# A nanobody against a heavy metal-associated domain protein

A helical lysine, with its long hydrocarbon stem and charged tip, stands out in an otherwise uncharged site on the target, a heavy metal-associated domain protein from Subdoligranulum. The binder is a nanobody. All structures and shifts in binding described here are computed, and none is confirmed by measurement.

Target sequence: MPDDTGGRQHRRFPTTNKNQEDRILMKKMMKVEGMHCAGCSGRLKRLLEALPAVESAAADHAAGTAEVTLKSDLSADALKATVEKAGFTLVSVESAG

Starting nanobody: QVQLVESGGGLVQTGDSLRLSCAASGRTSSLLTMGWFRQAPGKERELVAAISLRGGSTYYADFAKGRFTISRDNAKNMLYLRMSSLKPEDTAVYYCAADVDDVILTDYKLYDYWGQGTQVTVSS

Numbering runs sequentially along each chain, without an antibody scheme. On the target, L47, A50, A78, A81, T82 and the lysine, K85, lie in helices, while L51 and P52 lie in a loop.

The nanobody starts out relying mostly on CDR3. Its D99 and D101 form salt bridges with target K85, V103 rests on target A81, and L105 sits among target A50, L51 and K85. Binder T106 hydrogen-bonds to target A50 and, like Y59 of CDR2, touches target P52. Binder L110 lies against target L47 and makes a backbone hydrogen bond to K85.

Each design is made from the parent, meaning the best design so far, and compared with it.

## CDR2 and the contacts at target K85 and P52

Design 1. Is complex formation favoured or disfavoured by G55->S with D101->A?

Result: Strongly favoured in the prediction, and this design becomes the parent.

In CDR2, position 55 has no lasting target contact before or after. In CDR3, A101 gives up the salt bridge but still lies against target K85, and binder V103 gains contact with target A78. With binder D99 already pairing with the lysine, a second carboxylate may cost more to strip of water than it returns. Neither change is tested alone, so the credit is uncertain.

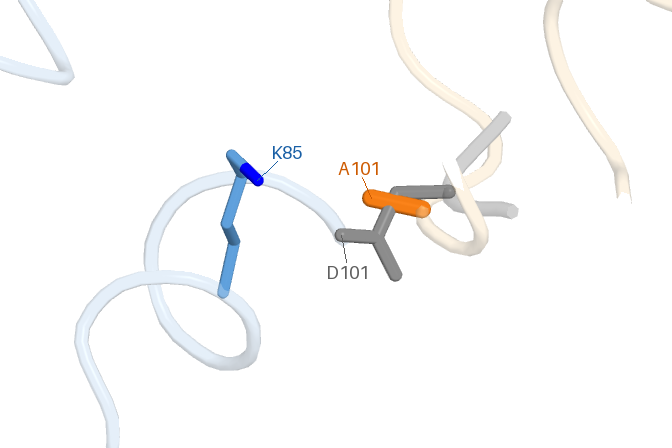
Binder D101->A beside target K85, with the old side chain gray, the new one orange and the target blue. Each close-up shows one of several predicted models, with close polar atoms joined by dashes; a bond that most other predictions lack is treated as absent in the text.

Design 2. Is T106->L predicted to improve on the parent?

Result: Yes, an improvement, and the change is carried forward.

Binder L106 keeps the backbone-to-backbone hydrogen bond with target A50 and the contact with P52, losing the bond from threonine's hydroxyl to the A50 backbone. A larger nonpolar side chain probably suits the proline ring well enough to outweigh that loss.

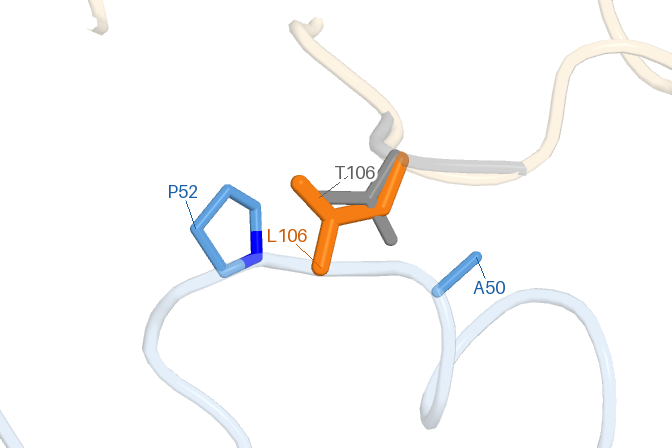
Binder T106->L with target A50 and P52.

Design 3. Could S52->T with R54->I weaken the interaction?

Result: Unlikely; the pair is predicted to strengthen it, and both changes join the parent.

Neither CDR2 position holds a steady contact with the target, before or after, so contacts do not explain the gain. The new side chains both branch near the backbone and might influence the loop's shape.

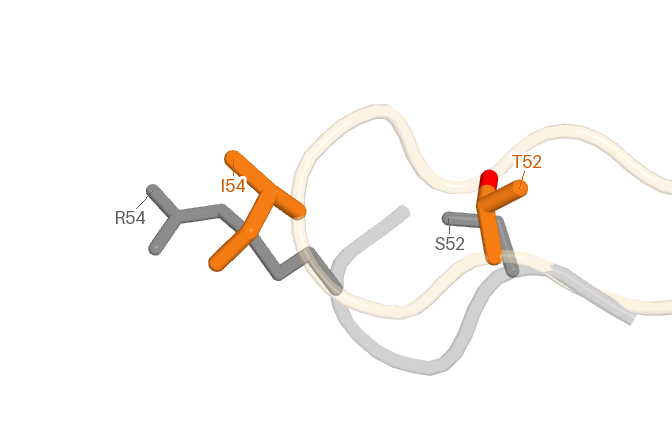
Binder S52->T and R54->I, with no target residue near enough to draw.

## CDR3 along the target helices

Design 4. Do D102->Y and I104->L favour or disfavour the complex?

Result: They strongly disfavour it in the model, and the parent stays.

In the parent, binder D102 only grazes target A81, and I104 brushes target A50, L51 and P52. The variant cannot be placed reliably, so its contacts are unknown. These lightly touching residues may help shape CDR3 for their neighbours.

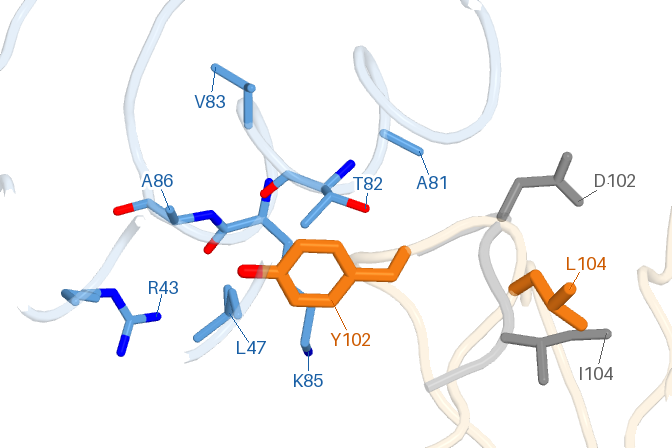
Binder D102->Y and I104->L laid onto the parent's pose, near target residues including L47, A81, T82 and K85.

Design 5. Is A101->S with L106->T expected to be an improvement?

Result: No, a step backward, and neither change is kept.

Binder S101 touches target K85 as alanine does. Binder T106 retains its other contacts and regains the extra hydrogen bond to target A50. Undoing design 2 could account for the loss, so serine's share is unclear.

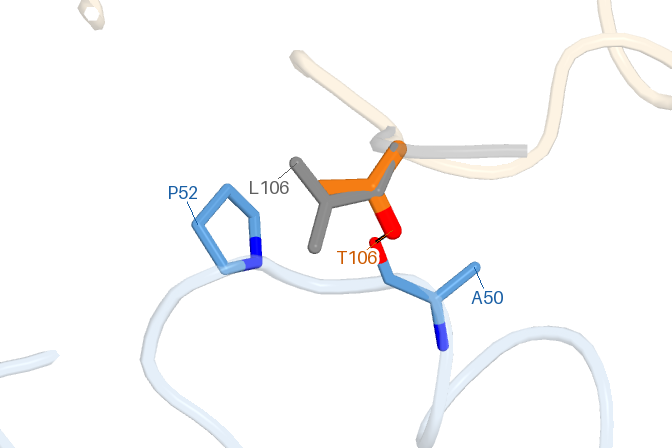
Binder L106->T with target A50 and P52.

Design 6. Could V103->A with L110->P weaken the interaction?

Result: Yes, predicted binding is much weaker, and the parent stands.

Binder V103 rests against target A78 and A81, whereas the shorter alanine only skims those residues, L51 and T82. Binder P110 preserves the contact with target L47 and the backbone hydrogen bond to K85. Looser packing at 103 is a plausible cause, although proline may also strain the loop.

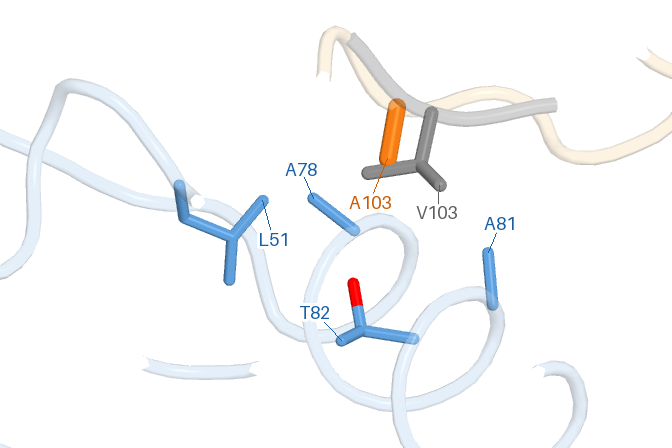
Binder V103->A with target L51, A78, A81 and T82.

## CDR3 around target A50

Design 7. Is complex formation favoured or disfavoured by L106->W?

Result: Disfavoured, by prediction, so leucine stays.

Binder W106 keeps the backbone pairing with target A50, lies against that residue and adds hydrogen bonds to the backbones of target E49 and A50. It loses leucine's contact with target P52. As with threonine, extra hydrogen bonding seems worth less here than a good nonpolar fit to the proline.

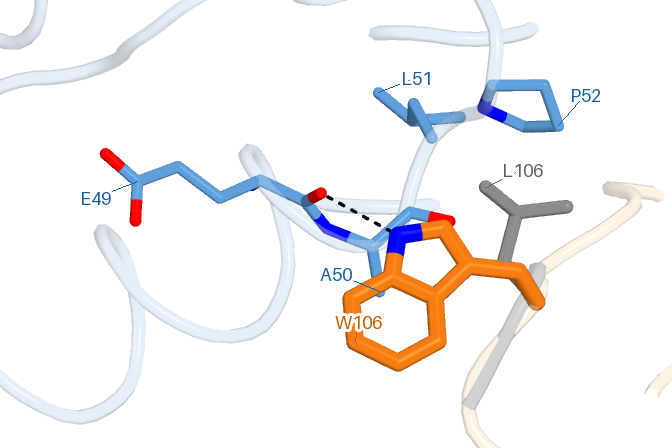
Binder L106->W with target E49, A50, L51 and P52.

Design 8. Is D102->T with L105->N predicted to improve on the parent?

Result: No, a large step backward, and both changes are dropped.

The parent's L105 nestles among target A50, L51 and K85, while its D102 hardly reaches target A81. No dependable pose emerges for the variant. A polar amide probably suits leucine's hydrocarbon surroundings poorly, though the change at 102 may contribute.

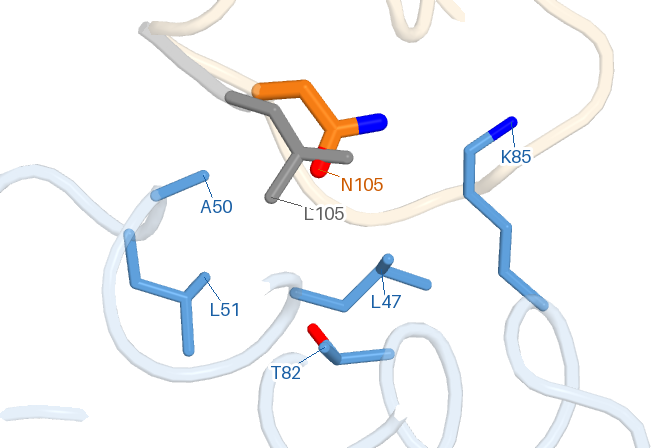
Binder L105->N laid onto the parent's pose, with target L47, A50, L51, T82 and K85.

Design 9. Could D102->S with L106->W weaken the interaction?

Result: Yes, it is expected to weaken greatly, and the parent is retained.

The model cannot settle where this variant sits. Tryptophan alone gives up the contact with target P52 but does less harm in design 7, which suggests that binder D102 matters despite its faint contact with target A81.

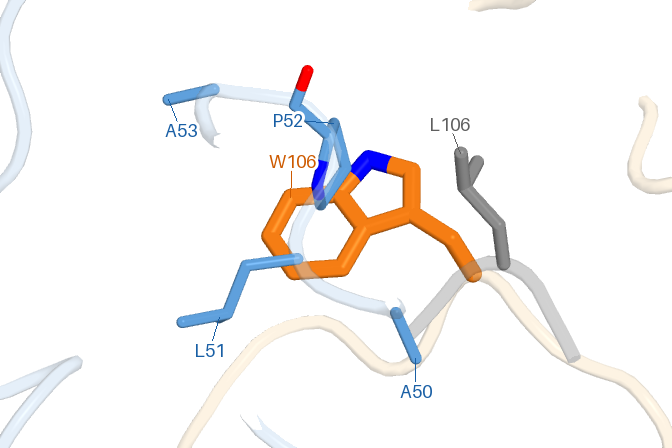
Binder L106->W laid onto the parent's pose, with target A50, L51, P52 and A53.

Design 10. Do L106->V and L110->Y favour or disfavour the complex?

Result: Neither; predicted formation is about the same, and the parent stays.

Binder V106 keeps the backbone bond to target A50 and the contact with P52, and also leans on A50. Binder Y110 retains leucine's interactions while spreading onto target A50 and K85. The added contact brings no net gain: both changes may be neutral, or they may offset each other.

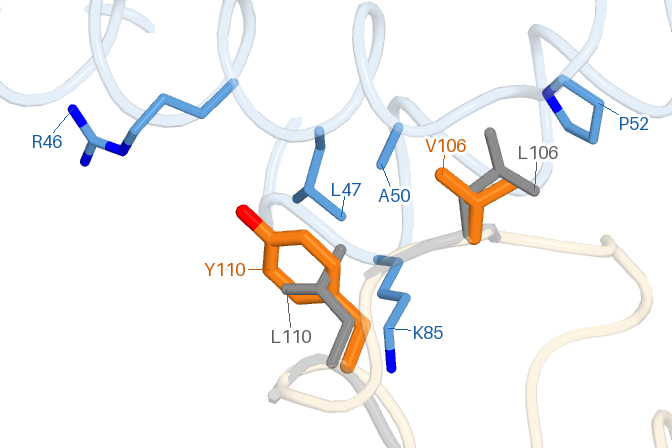
Binder L106->V and L110->Y with target R46, L47, A50, P52 and K85.

Design 11. Is A101->D with L106->T predicted to be an improvement?

Result: No, a long step backward, and it is not adopted.

Binder D101 restores its salt bridge with target K85, T106 restores its extra hydrogen bond to target A50, and the pose shifts. Design 5 differs only in having serine at 101 and loses less. Aspartate therefore appears to be a liability here, even with an opposite charge beside it.

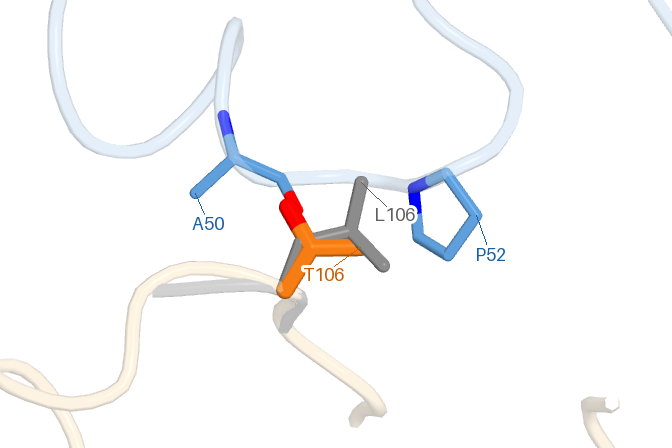
Binder L106->T beside target A50 and P52.

## The patch between target L51 and K85

Design 12. Could S29->F with L105->S weaken the interaction?

Result: Yes, the model predicts a severe weakening, and neither change is kept.

Binder S29, in CDR1, has no steady target contact in the parent, and the variant has no trustworthy pose. A small polar serine probably cannot replace L105 against target A50, L51 and K85, although an effect of F29 cannot be excluded.

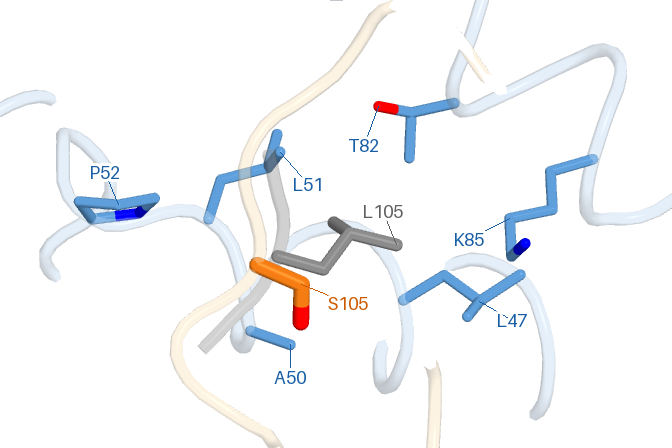
Binder L105->S with target L47, A50, L51, P52, T82 and K85.

Design 13. Is complex formation favoured or disfavoured by L105->D?

Result: Strongly disfavoured in the prediction, so leucine remains.

This change alone leaves the nanobody without a reliable placement. Target K85 might seem a good partner for aspartate, but the parent's leucine also touches target A50 and L51. Burying a charge against those nonpolar residues is probably costly.

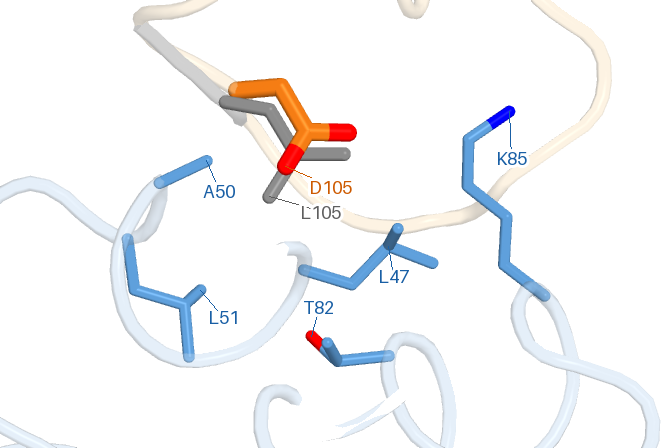
Binder L105->D laid onto the parent's pose, with target L47, A50, L51, T82 and K85.

Design 14. Is V103->N with L105->F expected to improve on the parent?

Result: No, it falls far behind and is set aside.

The variant's position is too uncertain to assign contacts. Asparagine brings a polar group to where valine meets target A78 and A81, and phenylalanine may be too broad for leucine's place beside target L51. Either could be responsible.

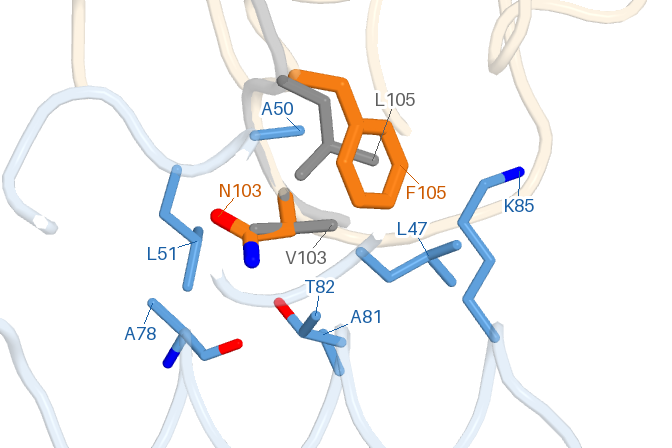
Binder V103->N and L105->F laid onto the parent's pose, near target residues including A50, L51, A78, A81 and K85.

## Across the site, from target P52 to K85

Design 15. Could Y59->E with L110->I weaken the interaction?

Result: Yes, computed binding is far weaker, and the parent stands.

In the parent, Y59 covers target P52 and L110 meets target L47; the variant yields no convincing pose. Glutamate is probably a poor substitute for an aromatic ring against proline, and isoleucine's branching may also disturb CDR3.

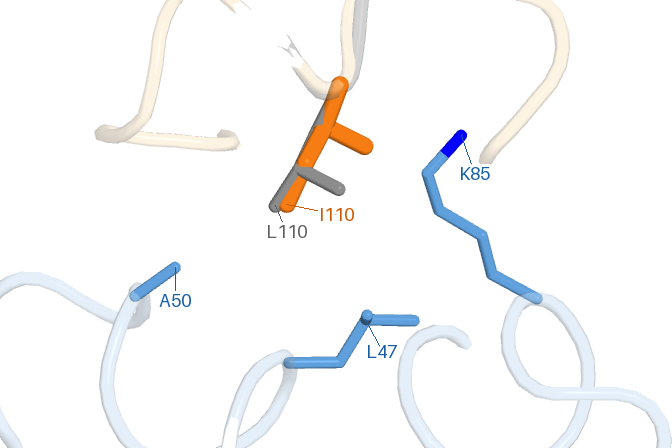
Binder L110->I laid onto the parent's pose, with target L47, A50 and K85.

Design 16. Do L105->Y and L106->I favour or disfavour the complex?

Result: They are predicted to disfavour it heavily, and neither is carried forward.

Binder Y105 keeps leucine's partners and adds packing and a hydrogen bond with target T82. Binder I106 keeps its position's contacts and adds packing against target A50. Elsewhere, binder V103 loses target A81, and L110 trades its backbone hydrogen bond to target K85 for packing. The bulky tyrosine may push its neighbours out of place, though its effect is not isolated.

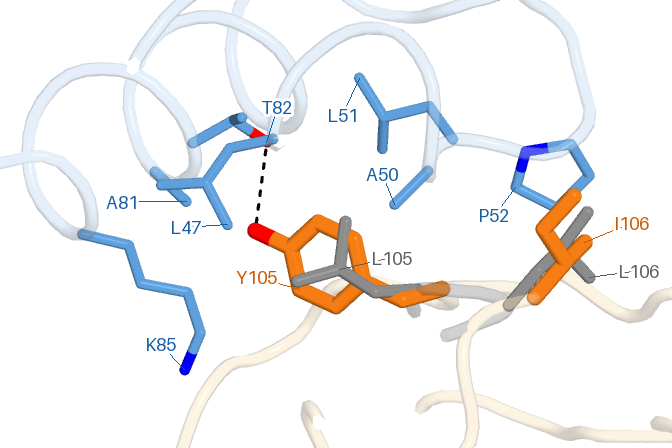
Binder L105->Y and L106->I with target L47, A50, L51, P52, A81, T82 and K85.

Design 17. Is Y59->F with A101->S predicted to be an improvement?

Result: No, a step backward, and the parent is unchanged.

Binder F59 still meets target P52 and S101 still meets target K85, so the contacts offer no explanation. Serine also appears in design 5, and its hydroxyl may suit the lysine's stem poorly, but both designs carry another change.

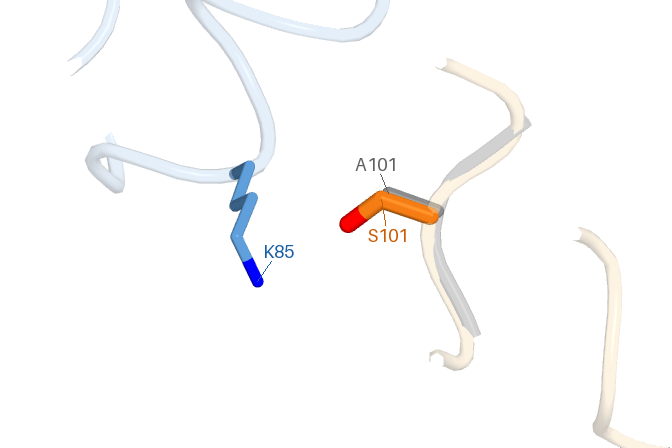
Binder A101->S beside target K85.

Design 18. Could Y59->M with L110->Y weaken the interaction?

Result: Yes, the pair is predicted to weaken it and is not kept.

Binder M59 maintains contact with target P52, and Y110 adds the same packing on target A50 and K85 as in design 10. Since that design holds level, suspicion falls on methionine, whose flexible chain may cover proline less well than a ring. The two designs also differ at 106, leaving this tentative.

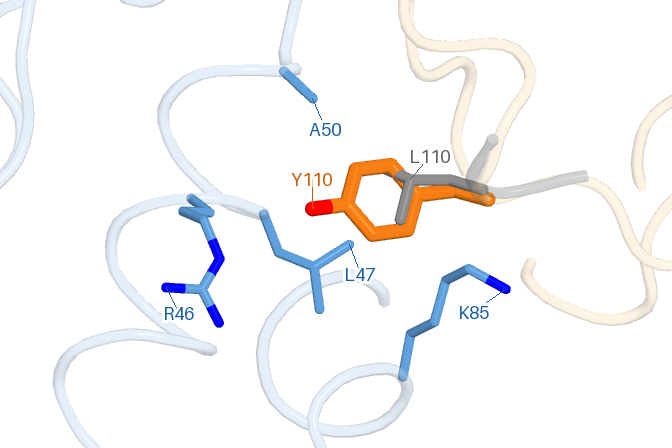
Binder L110->Y with target R46, L47, A50 and K85.

## The whole interface

Design 3 is the best overall and is predicted to bind far better than the start. It carries S52->T, R54->I, G55->S, D101->A and T106->L.

Final nanobody: QVQLVESGGGLVQTGDSLRLSCAASGRTSSLLTMGWFRQAPGKERELVAAITLISGSTYYADFAKGRFTISRDNAKNMLYLRMSSLKPEDTAVYYCAADVADVILLDYKLYDYWGQGTQVTVSS

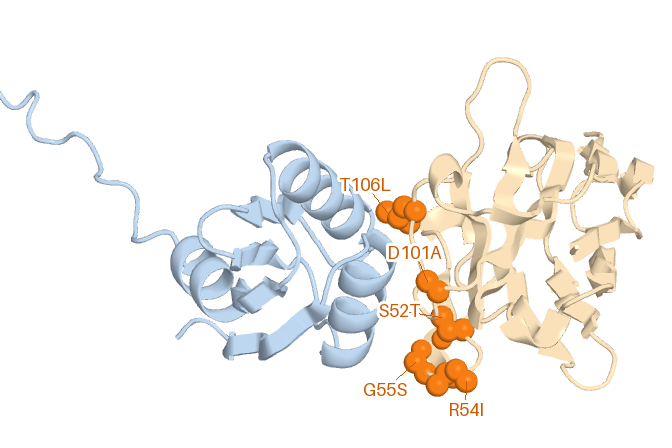
The final complex, with the target pale blue, the binder pale orange and side chains that differ from the start as orange spheres.

The predictions favour a largely nonpolar CDR3 face with moderately sized side chains. Binder position 105 does best as leucine against target A50, L51 and K85, and position 103 as valine against target A78 and A81. At binder 106, leucine combines a backbone bond to target A50 with packing on P52, and outperforms threonine and tryptophan. Binder L110 covers target L47, with tyrosine tolerated there alongside V106.

At target K85, the favoured arrangement is a salt bridge from binder D99, a backbone hydrogen bond from L110 and a small, uncharged residue at 101, preferably alanine. The predictions also favour keeping binder Y59 against target P52, along with binder D102, I104, T52 and I54, though that evidence comes from paired changes.

They argue against aspartate at binder 101 or 105 and, less directly, against polar or aromatic residues at 105 and a smaller or polar residue at 103. On this site, a hydrogen bond or salt bridge gained at the expense of nonpolar fit appears, in the models, to be a poor trade.